# Mutating a nanobody against a DUF721 domain-containing protein

The surface covered by the binder is a mostly helical patch of a DUF721 domain-containing protein from Latescibacteria bacterium, where hydrophobic side chains mix with charged and polar ones. The binder is a 115-residue nanobody (VHH). Every structure and outcome here is a computed prediction, and none comes from an experiment.

Target sequence: MLRPLGELIELWASSLGIERKLSEWRACSLWEEVVGEAIARNTAVMGIQGGVLVVRVRSAPWRNELFFMKPEILEKLNHRIGRKVVRDIRFVQ

Starting binder: QVQLVESGGALVQPGGSLRLSCAASGFTIKDAIVRWYRQAPGKEREWVAGMTLLGGRPSYEDSVKGRFTISRDDARNTVYLQMNSLKPEDTAVYYCNVLDDENYWGQGTQVTVSS

Structure prediction before any mutation:
Amino acid sequence: MLRPLGELIELWASSLGIERKLSEWRACSLWEEVVGEAIARNTAVMGIQGGVLVVRVRSAPWRNELFFMKPEILEKLNHRIGRKVVRDIRFVQ
Amino acid sequence: QVQLVESGGALVQPGGSLRLSCAASGFTIKDAIVRWYRQAPGKEREWVAGMTLLGGRPSYEDSVKGRFTISRDDARNTVYLQMNSLKPEDTAVYYCNVLDDENYWGQGTQVTVSS
């Protein structure tokens, strides 16, 4: 049975969509492993949108410290994922 | 009871050295962010040095870089600030700050650099 070209394109598009979502989910689930227990218990990953990881922070002092740690956190996250998925982190309260 | 207690502040000559200590009790500084601040008379409290949790890298305010060294001894639950080549503008009350689940401050220790 021959498949229409449009169906094959849809299957490939669906696969690419699933792979992207899985990579984004991995970025969210790797948070504690990357930042450690102390940071993790004072933060909550809200999700990732357009390569921007959104993280709720318990207090202003923690938000300030995490802002200075951002480059290192990004490097560690993307290294664990195996490719550059996370472009930035937005810390919100 | 939770406490941070700074010690080691003294009167010293320009060019001298001091080592400040900050002993924590009632909680552990392991896995906490540790920092030193200072406040000169009539000025706002300013950040001096800190250590992050990731890699434990120290960072310093530009005017103390190369002269001051922050360190920590988790086994003794103590933070240190080694201050070398002290200048009159380093005169201030030095405060220890530890950020864990709470934001803890010590009472401060006076450092005076004068001839």
């Amino acid at each position: 049975m021959l498949r229409p070209l449009g169906e094959l394109i849809e299957l490939w598009a669906s696969s690419l969509g699933i792979e992207r979502k899985l990579s984004e989910w991995r970025a969210c689930s790797l948070w504690e492993e990357v930042v450690g227990e102390a940071i993790a218990r004072n933060t909550a990953v809200m999700g990732i949108q357009g390569g921007v990881l959104v993280v709720r922070v318990r207090s202003a002092p923690w938000r300030n410290e995490l802002f200075f740690m951002k480059p290192e956190i990004l490097e560690k996250l993307n290294h664990r994922i195996g490719r550059k998925v996370v472009r930035d982190i937005r810390f919100v309260q | 009871q939770v406490q941070l207690v700074e010690s080691g502040g003294a009167l010293v000559q320009p060019g001298g050295s001091l080592r400040l200590s900050c002993a924590a009790s009632g909680f552990t500084i392991k896995d906490a962010i540790v920092r030193w601040y200072r406040q000169a008379p009539g000025k706002e409290r300013e950040w001096v040095a800190g250590m992050t949790l990731l890699g434990g890298r120290p960072s310093y305010e530009d005017s103390v870089k190369g002269r001051f060294t922050i360190s920590r001894d988790d086994a003794r639950n103590t933070v240190y600030l080694q201050m070398n080549s002290l200048k009159p503008e380093d005169t201030a009350v030095y405060y220890c700050n530890v950020l864990d689940d709470e934001n803890y401050w010590g009472q401060g220790t006076q450092v005076t650099v004068s001839s």

Numbering runs sequentially along each chain and follows no antibody convention. Each variant is compared with the baseline, the best design so far. The first baseline is the starting binder, which the prediction cannot place on the target with confidence.

## R35G

Might the R35G variant be expected to bind the target more poorly?

Result: Yes, poorer binding is expected. Glycine removes a long, positive side chain from the binder's CDR1. Neither design has a reliable placement, so contacts cannot explain the decline. Arg35 stays.

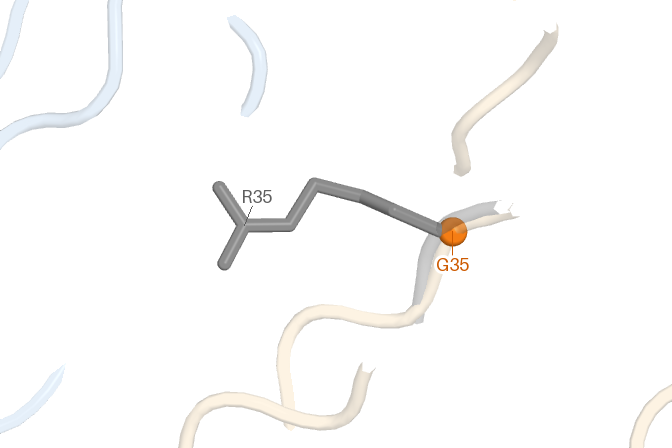
R35G, with the old binder laid onto the new pose, the old side chain gray and the new residue orange; target residues, blue in close-ups, are too distant to be drawn here. These views use one predicted model apiece and draw its polar contacts as dashes; only those that persist from model to model count as bonds in the text.

## L53F

Does the binder bind the target better with L53F?

Result: No, it is predicted to bind worse. This CDR2 position stays hydrophobic but becomes larger and aromatic. The binding position remains uncertain, leaving the cause unknown, and Leu53 is kept.

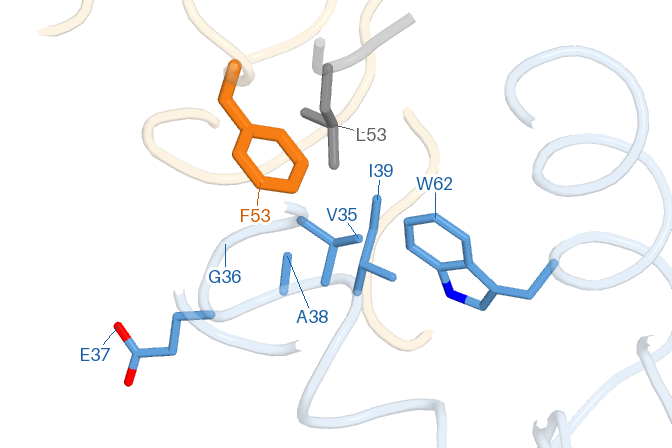
L53F with target Val35, Gly36, Glu37, Ala38, Ile39 and Trp62.

## L54M and D101W

If L54M and D101W were made, would you call the result a stronger or weaker binder?

Result: Weaker, by prediction. CDR2 gains a flexible methionine, while CDR3 trades an acid for a bulky ring. There is no dependable interface to inspect, and neither mutation can be singled out. Both are dropped.

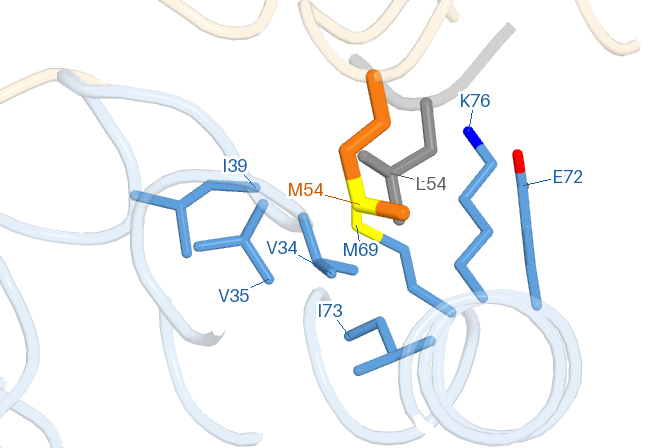
L54M with target Val34, Val35, Ile39, Met69, Glu72, Ile73 and Lys76.

## L99K

Is L99K likely to be harmful to binding?

Result: Yes, likely harmful in the model. A positive charge replaces a hydrophobic side chain in CDR3. The binder still finds no convincing position, so no particular contact can be blamed. Leu99 stays.

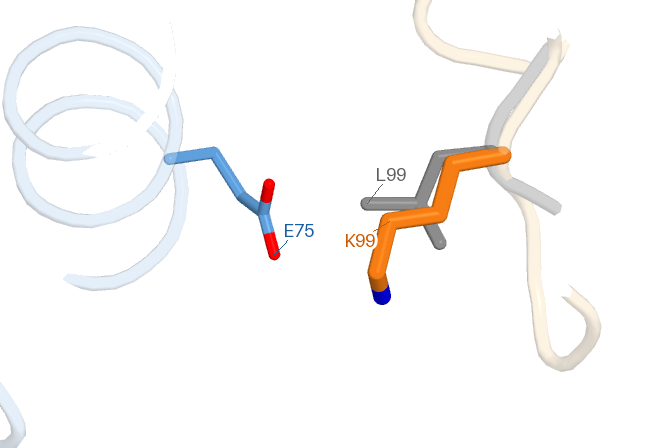
L99K, with the old binder laid onto the new pose and target Glu75 drawn.

## T52V and D101E

Do T52V and D101E disrupt the binder's association with the target?

Result: Yes, predicted association suffers. Valine replaces a CDR2 hydroxyl with a methyl group, and glutamate lengthens a CDR3 acid. With placement still unresolved, the decline is unexplained, and the pair is discarded.

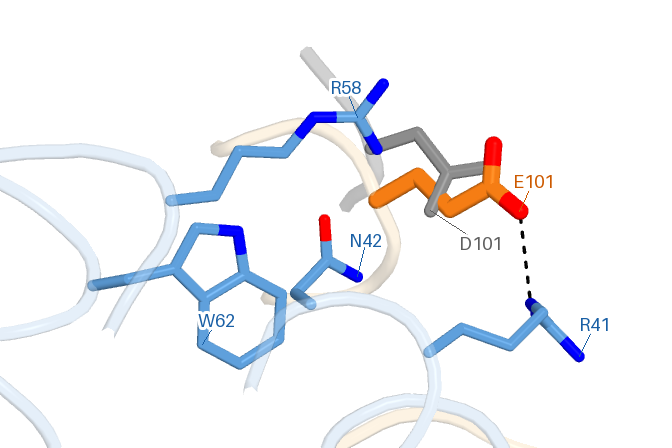
D101E with target Arg41, Asn42, Arg58 and Trp62.

## T52N

Categorise T52N: affinity-enhancing, affinity-reducing, or affinity-neutral.

Result: Affinity-enhancing, as predicted. The binder now takes up a credible position, with Asn52 of CDR2 resting against target Met69. Asparagine lacks threonine's branch next to the backbone and may let the loop settle more easily, though the contacts do not establish this. T52N joins the baseline.

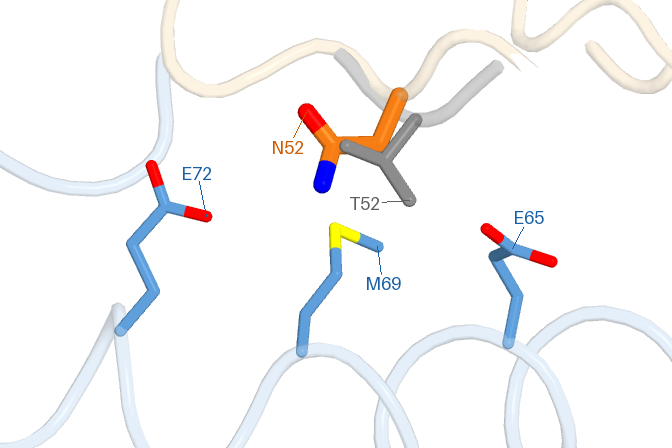
T52N with target Glu65, Met69 and Glu72.

## R35K

Might the R35K variant be expected to bind the target more poorly?

Result: No; it should bind better. In the baseline, binder Arg35 forms a salt bridge with target Glu65. Lysine keeps that bridge and also packs against the glutamate, suggesting that its slimmer tip fits more easily while supplying the same charge. R35K is carried forward.

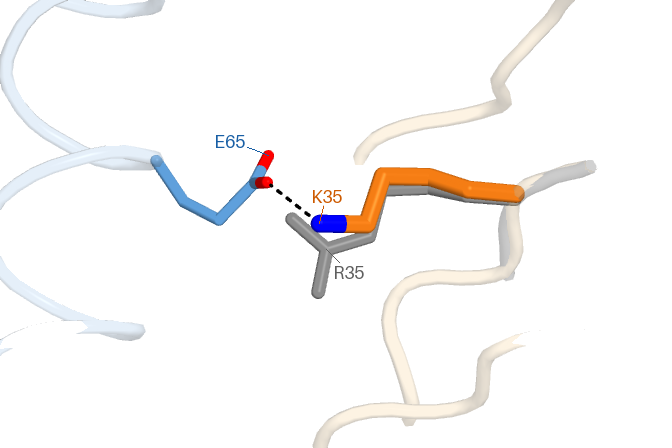
R35K with target Glu65.

## I33T

Does the binder bind the target better with I33T?

Result: No, modelled binding is worse. Ile33 in CDR1 lies against target Trp62 and Glu65. Threonine still touches Glu65 and adds a hydrogen bond to it, but loses Trp62, and binder Lys35 no longer packs against Glu65. The new bond apparently cannot repay the lost packing. Ile33 stays.

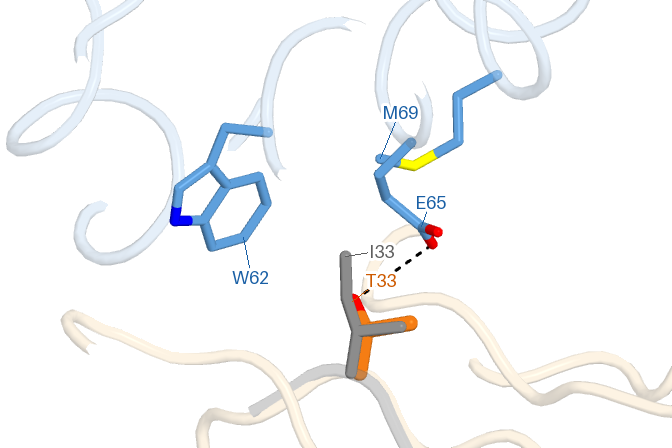
I33T with target Trp62, Glu65 and Met69.

## I33R

If I33R were made, would you call the result a stronger or weaker binder?

Result: Much weaker, according to the prediction. Ile33's contacts with target Trp62 and Glu65 give way to a binder that cannot be reliably placed. Although arginine could in principle pair with Glu65, this variant and the threonine both suggest that the position needs compact hydrophobic bulk. I33R is rejected.

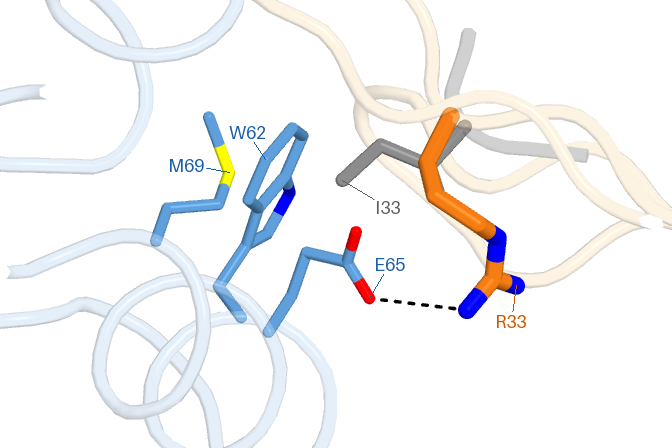
I33R with target Trp62, Glu65 and Met69.

## L99N

Is L99N likely to be harmful to binding?

Result: Yes, it is predicted to be very harmful. Binder Leu99 nestles against target Pro61, Trp62 and Glu65, and with asparagine the binding position becomes uncertain. A polar amide is probably a poor cover for the proline and tryptophan rings. Leu99 is retained.

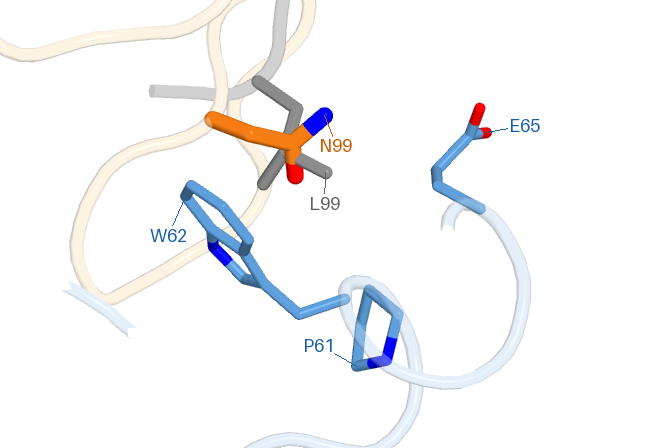
L99N with target Pro61, Trp62 and Glu65.

## K35V

Does K35V disrupt the binder's association with the target?

Result: Yes, modelled association is severely disrupted. Binder Lys35 offers target Glu65 both packing and a salt bridge, whereas the valine variant has no trustworthy placement. Valine, like the earlier glycine, is short and uncharged, so reach and positive charge both seem to matter. Lys35 stays.

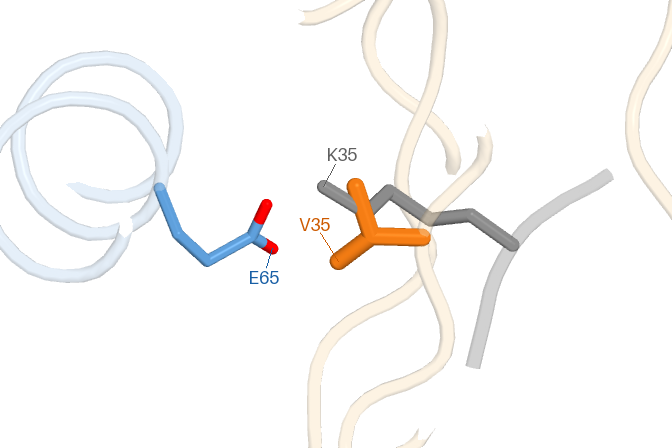
K35V with target Glu65.

## D101A and N103G

Categorise D101A with N103G: affinity-enhancing, affinity-reducing, or affinity-neutral.

Result: Strongly affinity-reducing in the prediction. In the baseline's CDR3, Asp101 packs against target Arg41, forms salt bridges with Arg41 and Arg58, and hydrogen-bonds to Asn42 and, through a backbone bond, to Arg58. Binder Asn103 touches target Pro61. Trimming both leaves no convincing pose. Lost charge pairing and a floppier loop are both plausible causes, but the mutations cannot be separated. Neither is kept.

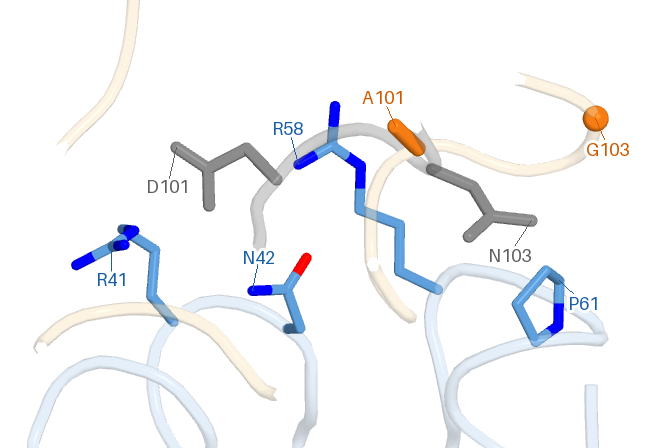
D101A and N103G, with the variant laid onto the earlier design's pose and target Arg41, Asn42, Arg58 and Pro61 drawn.

## D100Y and N103E

Might the variant with D100Y and N103E be expected to bind the target more poorly?

Result: No; it should bind better. In CDR3, Asp100's backbone hydrogen bond to target Trp62 gives way to one from Tyr100 to target Asn42, while Glu103 touches Pro61 as asparagine did. Binder Asp101 takes over the backbone bond to Trp62, and Leu54 gains packing against target Ile39.

There are losses too: Asp101 gives up its salt bridge with Arg41 and its hydrogen bond to Asn42, and binder Glu102 its bridge with target Arg58. The gain may come from a resettled loop, with neither mutation creditable alone. Both enter the baseline.

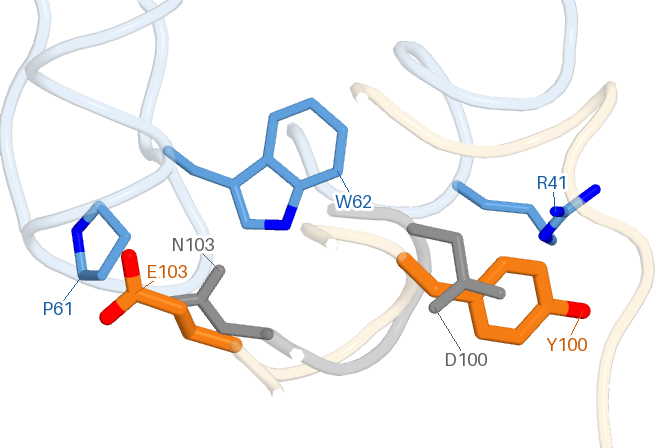
D100Y and N103E with target Arg41, Pro61 and Trp62.

## L54F and Y100Q

Does the binder bind the target better with L54F and Y100Q?

Result: No, predicted binding is about the same. Leu54 in CDR2 covers target Val35, Ile39, Met69, Glu72 and Ile73; phenylalanine keeps these and reaches Lys76. Gln100 makes its backbone hydrogen bond to target Trp62 instead of Asn42, and binder Asp101 recovers its packing and salt bridge with Arg41 and its hydrogen bond to Asn42. The added contacts bring no net gain, though opposing effects could be cancelling. The baseline stands.

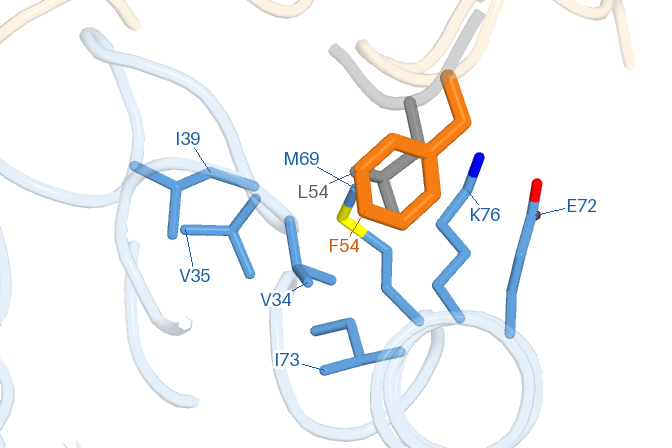
L54F with target Val34, Val35, Ile39, Met69, Glu72, Ile73 and Lys76.

## T28S

If T28S were made, would you call the result a stronger or weaker binder?

Result: Neither; predicted binding is comparable to before. Neither threonine nor serine makes lasting contact with the target from this CDR1 position, which probably explains why removing a methyl group matters so little. Thr28 remains.

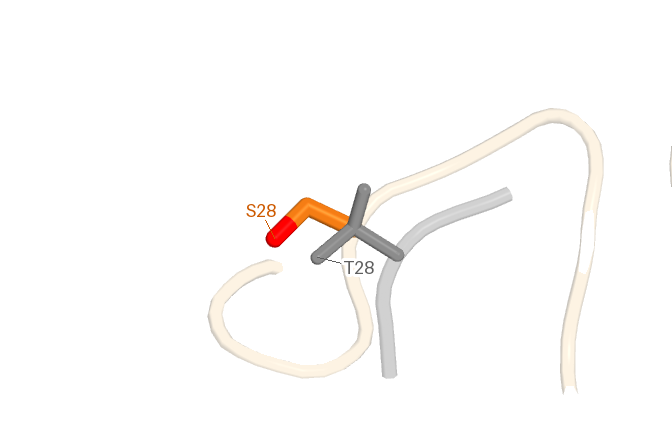
T28S, with no target residue near enough to be drawn.

## L99D

Is L99D likely to be harmful to binding?

Result: Yes, a large loss is predicted. Binder Leu99's packing against target Pro61, Trp62 and Glu65 is replaced by an uncertain placement. Aspartate may repel Glu65, but neutral asparagine and positive lysine also fare worse than leucine, so lost hydrophobic surface is the likelier common cause. Leu99 stays.

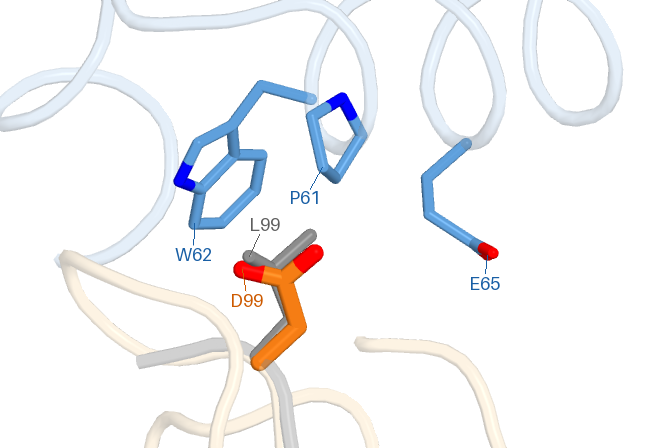
L99D, with the variant laid onto the earlier design's pose and target Pro61, Trp62 and Glu65 drawn.

## K30S and P58T

Do K30S and P58T disrupt the binder's association with the target?

Result: No, association is predicted to improve. Neither binder position, 30 in CDR1 or 58 in CDR2, steadily touches the target before or after. Elsewhere, binder Asp31 gains a salt bridge with target Arg41 and Leu53 gains packing against Ala38, while Glu103 leaves Pro61. The effect is presumably indirect, perhaps through loop shape, and cannot be assigned to either mutation. Both are carried forward.

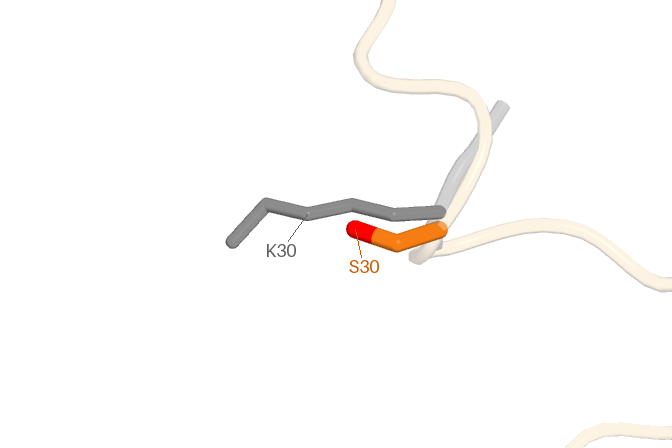
K30S, with no target residue close enough to be shown.

## K35R and N52T

Categorise K35R with N52T: affinity-enhancing, affinity-reducing, or affinity-neutral.

Result: Affinity-reducing, as modelled. These mutations restore the binder's starting residues. Arg35 keeps lysine's salt bridge with target Glu65, and Thr52 touches Phe68 as well as asparagine's partner, Met69. The contacts do not explain the decline, but it agrees with the earlier separate gains from R35K and T52N. The baseline is unchanged.

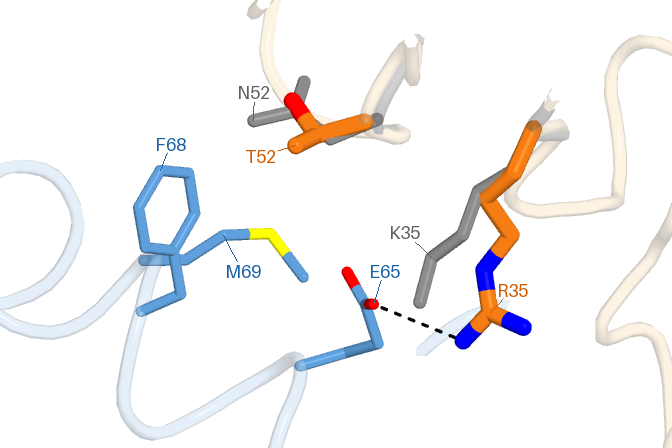
N52T and K35R with target Glu65, Phe68 and Met69.

## The final design

The best design carries K30S, R35K, T52N, P58T, D100Y and N103E. It is predicted to bind far better than the start, with moderate confidence in its interface.

Final binder: QVQLVESGGALVQPGGSLRLSCAASGFTISDAIVKWYRQAPGKEREWVAGMNLLGGRTSYEDSVKGRFTISRDDARNTVYLQMNSLKPEDTAVYYCNVLYDEEYWGQGTQVTVSS

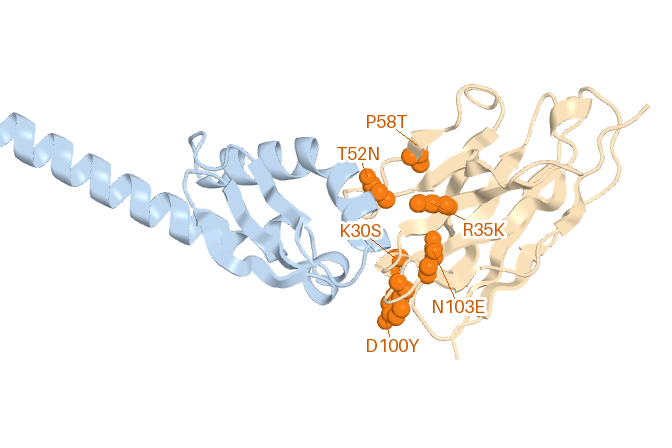
The whole final complex, with the target pale blue, the binder pale orange and side chains that differ from the start as orange spheres.

## What this target wants from a binder

The predictions favor hydrophobic cover around target Trp62, supplied by binder Ile33 and Leu99, with Leu99 also meeting Pro61. CDR2 extends that cover: Leu53 lies against Ala38, Ile39 and Trp62, and Leu54 against the patch around Val35, Ile39, Met69 and Ile73. Beside target Met69, binder position 52 does better with asparagine than threonine.

They also favor a long, positive side chain at binder position 35, preferably lysine, to pair with target Glu65. Binder Asp31 and Arg57 form salt bridges with target Arg41 and Glu72, though neither is tested by mutation. In CDR3, Tyr100 and Asp101 make backbone hydrogen bonds to target Asn42 and Trp62, and their side-chain needs are less certain.

The predictions argue against polar or charged residues at binder positions 33 and 99, short uncharged ones at 35, and trimming Asp101 and Asn103 together. They give no reason to chase extra contacts for their own sake, since a variant can add them without improving.